Student: The target is the NIF system FeS cluster assembly NifU N-terminal domain-containing protein, from bacteria.

Its sequence is: MSEEQVKTEEQIKQEMIDLLMEKITGGLSEKVIDYGNDPRNYGTLEKPDGYAKIKGPCGDTIEMFLKIRNDKIVDISYTTDGCITSHAAGSAATVMAKGQPVRECIKINQSSILEHLGGMPKDSEHCALLAAKTFHKALRDYAIGKKK

The starting minibinder is: GFFAGVERAKTREEKRREFRKATDRLIDAAVRTLTKKNGFISSARTKRFLRMHIERAAEKHFEELFEVLIERLREQQ

Modelled complex:
């Protein structure tokens, strides 16, 4: 008989795994997936020269830790309690900033982070904005501390 | 079976409780399956981030996953 075959328990299990993965990675670029699953520069730094923590409207929080020597970012890290796209955005911002002179960091914004990551779905683009805002707030923290 | 507790439960609420118990096993299975399929998941650190994203998705989408399971089990009758 023809039949729509009744799915085995193994097929049902695999279908559910596939649904989970679609919820995590559906519509995401290879770069977003790579950065989110293998984030560069995740963690904290002791005694940062610049620090910021911002909770975005979505509820996600990103922290940034900068170490700066001779007006160059010599080390940088981030943390987040957000999803894969928040991890990708935070991590990408740190990769783009590491080793750069502070004056060149104006180029790191929502658009350049998205471009670095190959884009994001519209409902996730706010993660890149949050990463950019947190990074620039950490730079302002450095600038304020330097004047003292 | 993998979902035997859900199948044996009588009420929808009992089935939901059984599925929540099974969710940890589903997460473990997902991590194992993806690690086998993706040979470049090569570090304990990357595997830990993958698990974290799967755990978050399973919690966030619990009701949707539950509904799919219930429909598939009905189709088996």
């Amino acid at each position: 008989m023809s039949e729509e075959q009744v799915k085995t328990e193994e097929q049902i299990k695999q279908e559910m795994i596939d649904l989970l993965m679609e919820k995590i990675t559906g519509g995401l670029s290879e770069k977003v997936i790579d950065y989110g699953n293998d984030p560069r520069n995740y963690g904290t730094l002791e005694k940062p020269d610049g620090y910021a923590k911002i909770k975005g409207p979505c509820g996600d929080t990103i922290e940034m830790f900068l170490k700066i020597r001779n007006d160059k970012i010599v080390d940088i890290s981030y943390t987040t309690d957000g999803c894969i796209t928040s991890h990708a955005a935070g991590s990408a911002a740190t990769v783009m900033a590491k080793g750069q002179p502070v004056r060149e960091c104006i180029k790191i914004n929502q658009s350049s982070i998205l471009e670095h990551l190959g884009g994001m779905p519209k409902d996730s683009e706010h993660c890149a904005l949050l990463a950019a805002k947190t990074f620039h707030k950490a730079l302002r923290d450095y600038a304020i501390g330097k004047k003292k | 079976g993998f979902f035997a507790g859900v199948e044996r439960a009588k009420t929808r609420e009992e089935k939901r409780r059984e599925f929540r118990k099974a969710t940890d096993r589903l997460i473990d299975a997902a991590v194992r399956t993806l690690t086998k399929k993706n040979g470049f998941i090569s570090s304990a650190r990357t595997k830990r981030f993958l698990r974290m994203h799967i755990e978050r998705a399973a919690e966030k989408h619990f009701e949707e996953l539950f509904e799919v399971l219930i429909e598939r089990l009905r189709e088996q009758q």

All structures and binding outcomes here come from a prediction model, not from measurement.

Is the binder's F49L mutant predicted to retain less affinity than the starting design, our first reference?

Tutor: Yes, it retains less in the prediction, so the reference stays. F49, in the binder's third helix, lies against target N37, P39, Y42 and H87, whereas leucine keeps only P39. Binder R45 also trades its salt bridge with target D38 and its hydrogen bond to the P39 backbone for contacts with Y42. A broad aromatic ring probably covers this patch better.

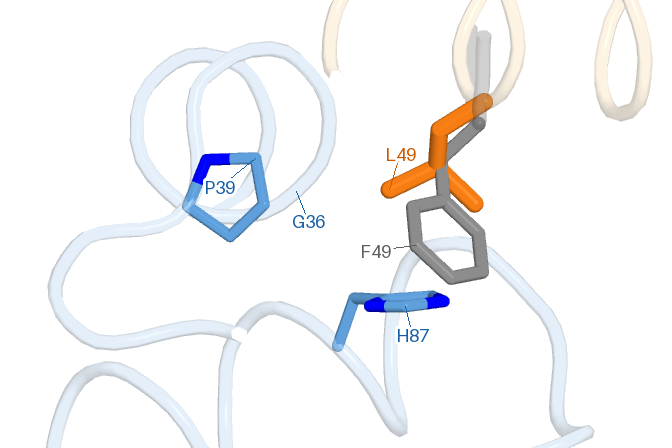
F49L near target G36, P39 and H87, with the old binder laid onto the new pose, the old side chain gray, the new one orange and target residues blue. Only one of the repeated predictions is pictured each time, with dashes for its possible hydrogen bonds; some don't hold up in repeat predictions, and the text doesn't count them.

Student: Does T46S retain, exceed or fall short of the reference's predicted binding?

Tutor: It exceeds it and becomes the reference. In the third helix, threonine and serine both just graze target N37 and D38, while binder I41 gains contact with target N37. Dropping a methyl group may let the neighbors settle closer, but the contacts at position 46 itself don't explain the gain.

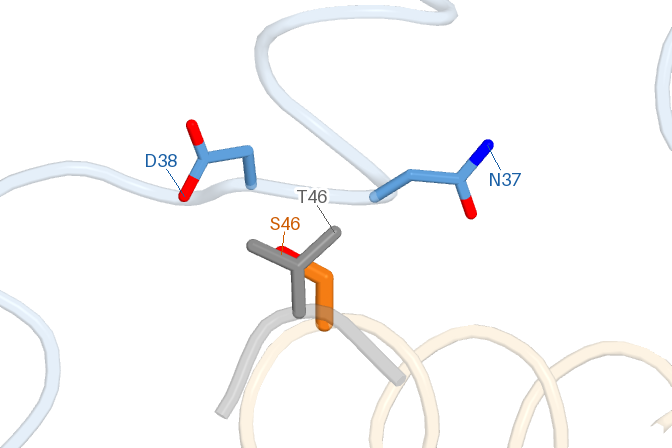
T46S beside target N37 and D38.

Student: Is I54A expected to be worse at binding than the reference?

Tutor: No, it's predicted to be better, and it is carried forward with T46S. Isoleucine in this third-helix position meets target L20 and I24; alanine keeps only I24. However, binder L34, A57 and V68 gain contacts with target I24, K23 and M16, respectively. A smaller side chain seems to let the surrounding helices fit together more closely.

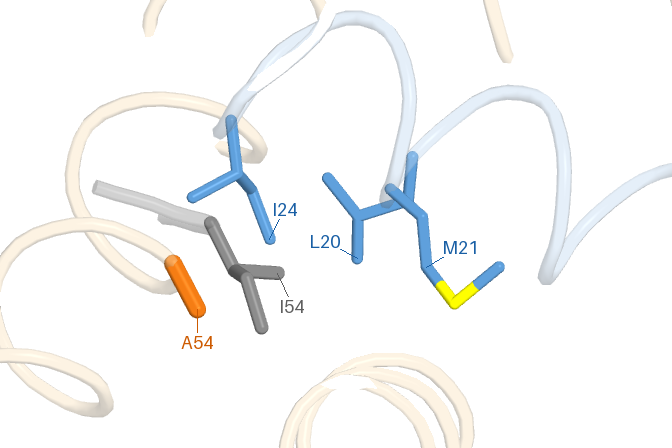
I54A with target L20, M21 and I24.

Student: Can you tell me whether A57T damages the modelled interface?

Tutor: Yes, predicted binding suffers greatly, so alanine stays. Either residue rests against target K23 and I24, but earlier in the third helix, binder M52 and H53 lose target H87. H53 also moves its hydrogen bond from the backbone of target G36 to that of I24. Threonine's branched side chain probably needs more room and shifts the helix.

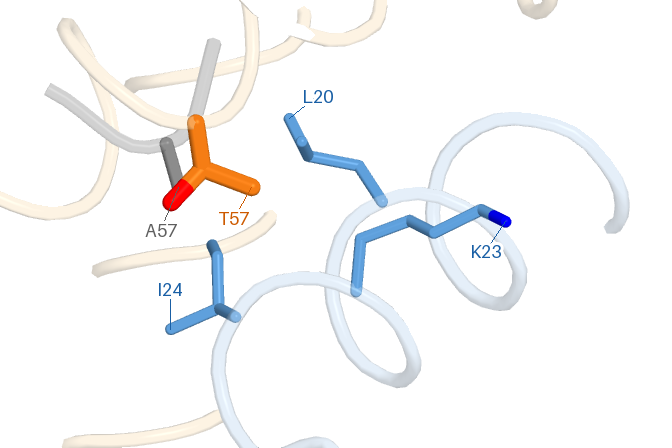
A57T with target L20, K23 and I24.

Student: Does F49M retain less predicted affinity than the reference?

Tutor: Yes, it retains less, and F49 stays. Methionine preserves the contacts with target N37, P39 and H87 but misses Y42. Binder S46 also loses a hydrogen bond to the target N37 backbone, and binder M52 loses target H87. Together with leucine, this suggests that being hydrophobic is not enough here and the ring's shape matters.

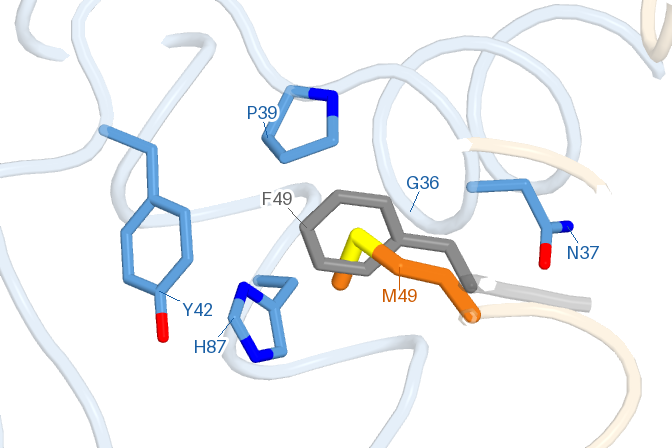
F49M among target G36, N37, P39, Y42 and H87.

Student: Does Q76A match, exceed or fall short of the reference's computed binding?

Tutor: It roughly matches it, leaving the reference unchanged. Near the end of the third helix, glutamine hydrogen-bonds to the target K7 backbone and leans on I12. Alanine only brushes target T8 and I12, so those glutamine contacts apparently contribute little.

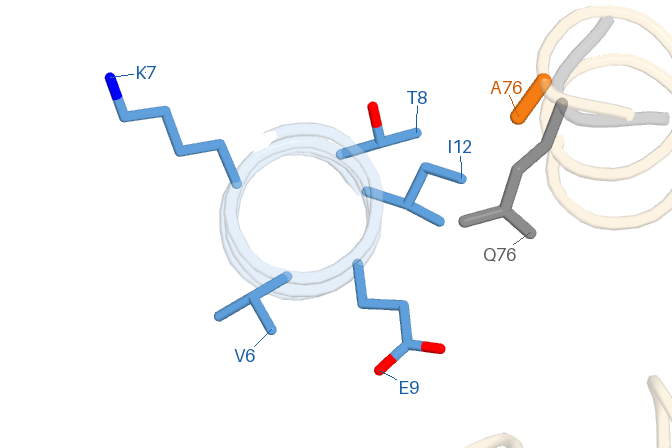
Q76A near target V6, K7, T8, E9 and I12.

Student: Is L73V predicted to bind worse?

Tutor: No, the two are comparable, and the reference keeps leucine. This third-helix residue hardly reaches target I12, and valine makes no lasting contact. Binder Q76 loses its hydrogen bond to the target K7 backbone, again suggesting that the bond is dispensable.

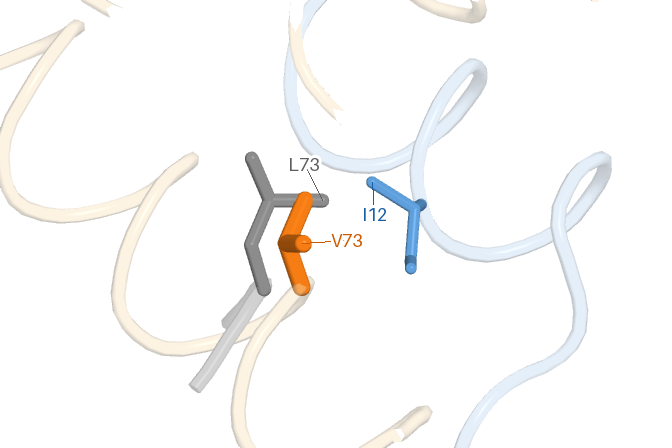
L73V beside target I12.

Student: Would N38Y be expected to damage the interface?

Tutor: No, predicted binding benefits, and this mutant becomes the reference. In the binder loop between the second and third helices, asparagine only skims target I33, while tyrosine settles against it. The larger ring plausibly gives that hydrophobic side chain better cover. Binder F40 also gains target E30, although binder A57 loses target I24.

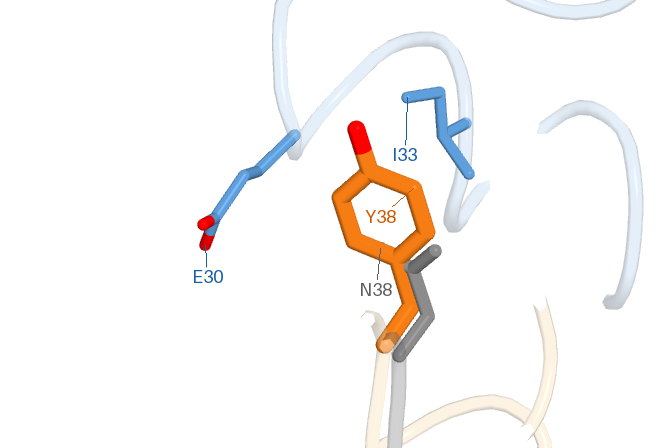
N38Y with target E30 and I33.

Student: Does F3Y hold less computed affinity than this reference?

Tutor: No, it holds about the same and is not adopted. In the binder's opening loop, either ring lies against target M16, and the added hydroxyl finds no evident partner. Binder A57 regains target I24 without a clear benefit.

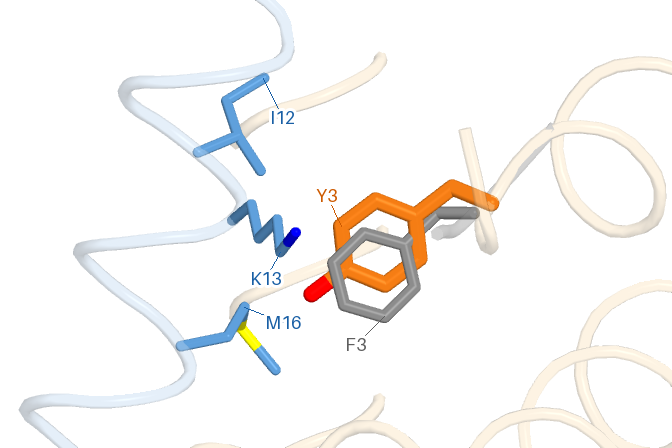
F3Y near target I12, K13 and M16.

Student: Where does H53D stand in predicted binding: level with the reference, above it or below?

Tutor: It falls short, so histidine stays. From the third helix, H53 hydrogen-bonds to the target G36 backbone and contacts I84 and H87. Aspartate keeps I84 and bonds to target N37 instead, but loses H87. New contacts from binder S46, R56 and A57 to target D38, C83 and I24, respectively, don't compensate. A short, charged side chain probably cannot replace a ring that both packs and donates a hydrogen bond.

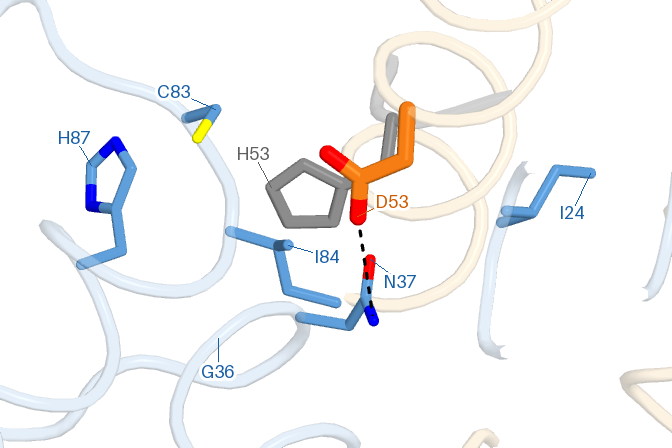
H53D among target I24, G36, N37, C83, I84 and H87.

Student: Is H61N a worse binder in the predictions?

Tutor: No, it's comparable, and the reference stands. Histidine and asparagine both meet target K23 from the third helix, and binder A57 regains target I24. This contact doesn't appear to need a ring.

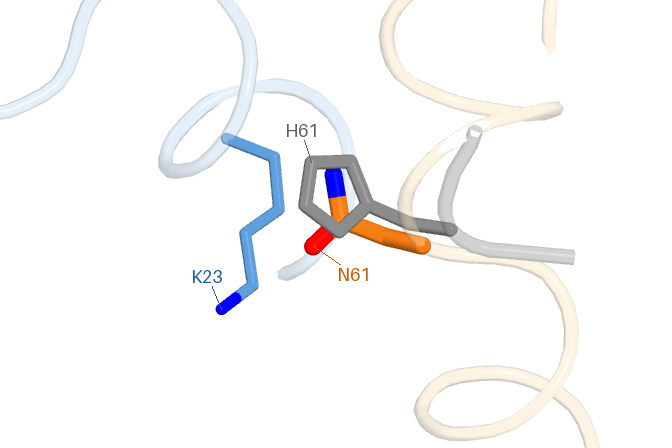
H61N beside target K23.

Student: Can you say whether I41L harms the modelled interface?

Tutor: Binding is expected to hold, though the replacement isn't carried forward. Isoleucine in this binder loop touches target N37. Leucine reaches I33 as well, and binder A57 recovers target I24. The two similarly sized side chains seem interchangeable despite the added contacts.

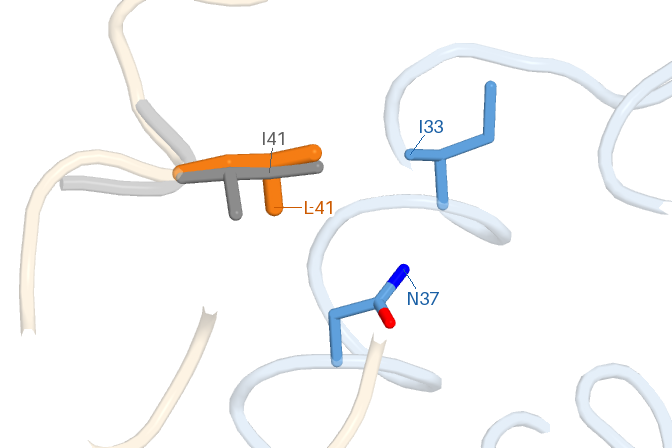
I41L with target I33 and N37.

Student: With Y38 now in the binder, does Q76A retain less predicted affinity?

Tutor: No, it again retains about the same, and glutamine stays. Here Q76 simply rests on target I12, while alanine scarcely reaches T8 and I12. This end of the helix still looks tolerant.

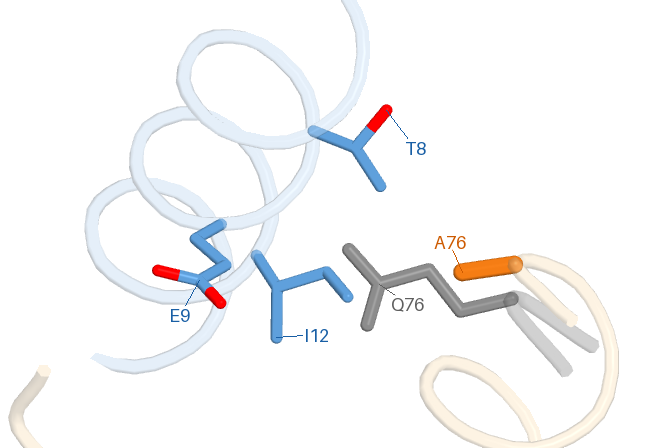
Q76A near target T8, E9 and I12.

Student: Does A30W retain, exceed or fall short of the reference's modelled binding?

Tutor: It falls far short and is set aside. Alanine in the second helix touches target L20, whereas tryptophan spreads across I17, L20, M21 and I24. Meanwhile, binder L26 loses target L20, and binder L34 loses target I24 and T25. The bulky ring probably acts as a wedge, making its own contacts at its neighbors' expense.

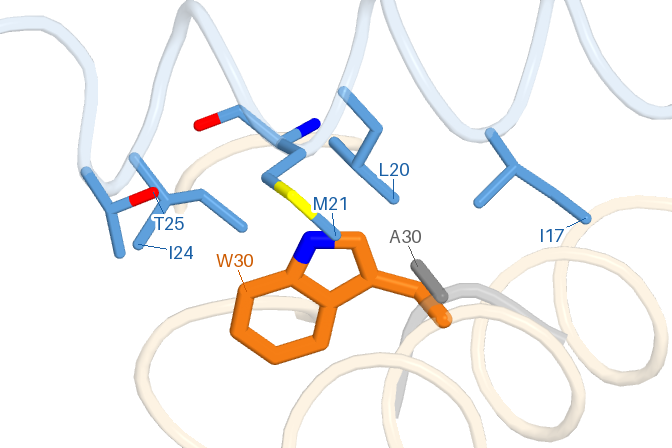
A30W among target I17, L20, M21, I24 and T25.

Student: Is L34V expected to bind worse than the reference?

Tutor: No, they're comparable, and leucine remains. From the second helix, it spans target M21, I24 and T25, while the shorter valine reaches only M21. Hydrophobic contact with M21 may be enough here.

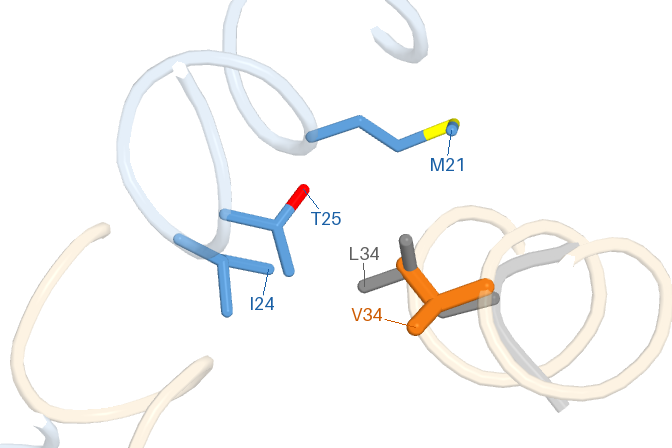
L34V with target M21, I24 and T25.

Student: Does A30V damage the predicted interface?

Tutor: No, computed binding holds, and the reference is unchanged. Valine keeps target L20 and adds I17 and M21, while binder L34 and A54 lose target I24 and binder A57 loses target K23. Gains and losses may cancel, so the site seems to have room for valine but not tryptophan.

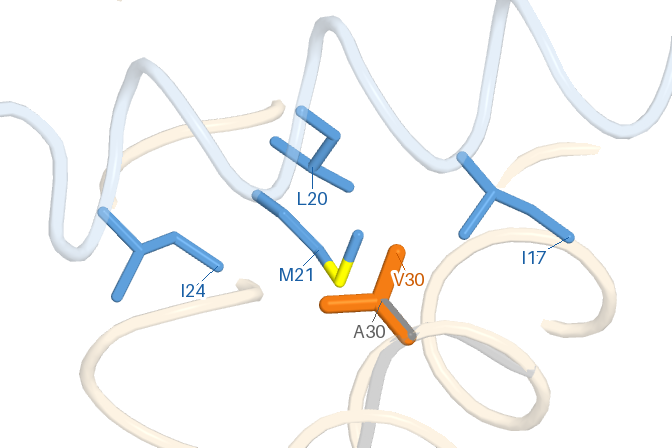
A30V among target I17, L20, M21 and I24.

Student: Which design comes out best overall?

Tutor: The one carrying T46S, I54A and N38Y, which is predicted to bind far better than the start.

Its sequence is: GFFAGVERAKTREEKRREFRKATDRLIDAAVRTLTKKYGFISSARSKRFLRMHAERAAEKHFEELFEVLIERLREQQ

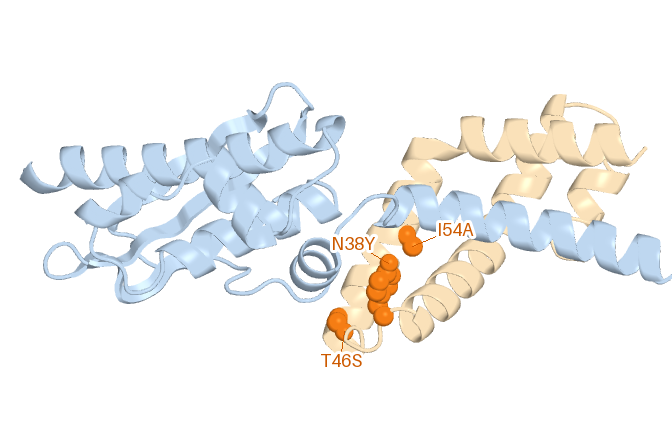
The whole final complex, with the target pale blue, the binder pale orange and the side chains that differ from the start as orange spheres.

Student: What does this target want from a binder?

Tutor: The predictions favor rings at binder positions 49, 53 and 38: phenylalanine against target N37, P39 and Y42, histidine reaching the target G36 backbone, I84 and H87, and tyrosine over target I33. They also favor small side chains along the third helix, with serine at 46 and alanine at 54 and 57, the alanines facing target I24 and K23.

In the modelled complex, binder F3, F19, L26, L34, L65, V68 and L69 cover the target's hydrophobic stretch from M16 to I24. Binder R45, E64 and R72 form salt bridges with target D38, K23 and E15, respectively, though no replacement tests them directly. Binder positions 3, 34, 41, 61, 73 and 76 tolerate the replacements tried without improving.

The predictions disfavor exchanging the binder's F49 ring for leucine or methionine, placing aspartate at 53, and crowding the helices with threonine at 57 or tryptophan at 30. They favor a side chain that fits with its neighbors over one that merely touches more of the target.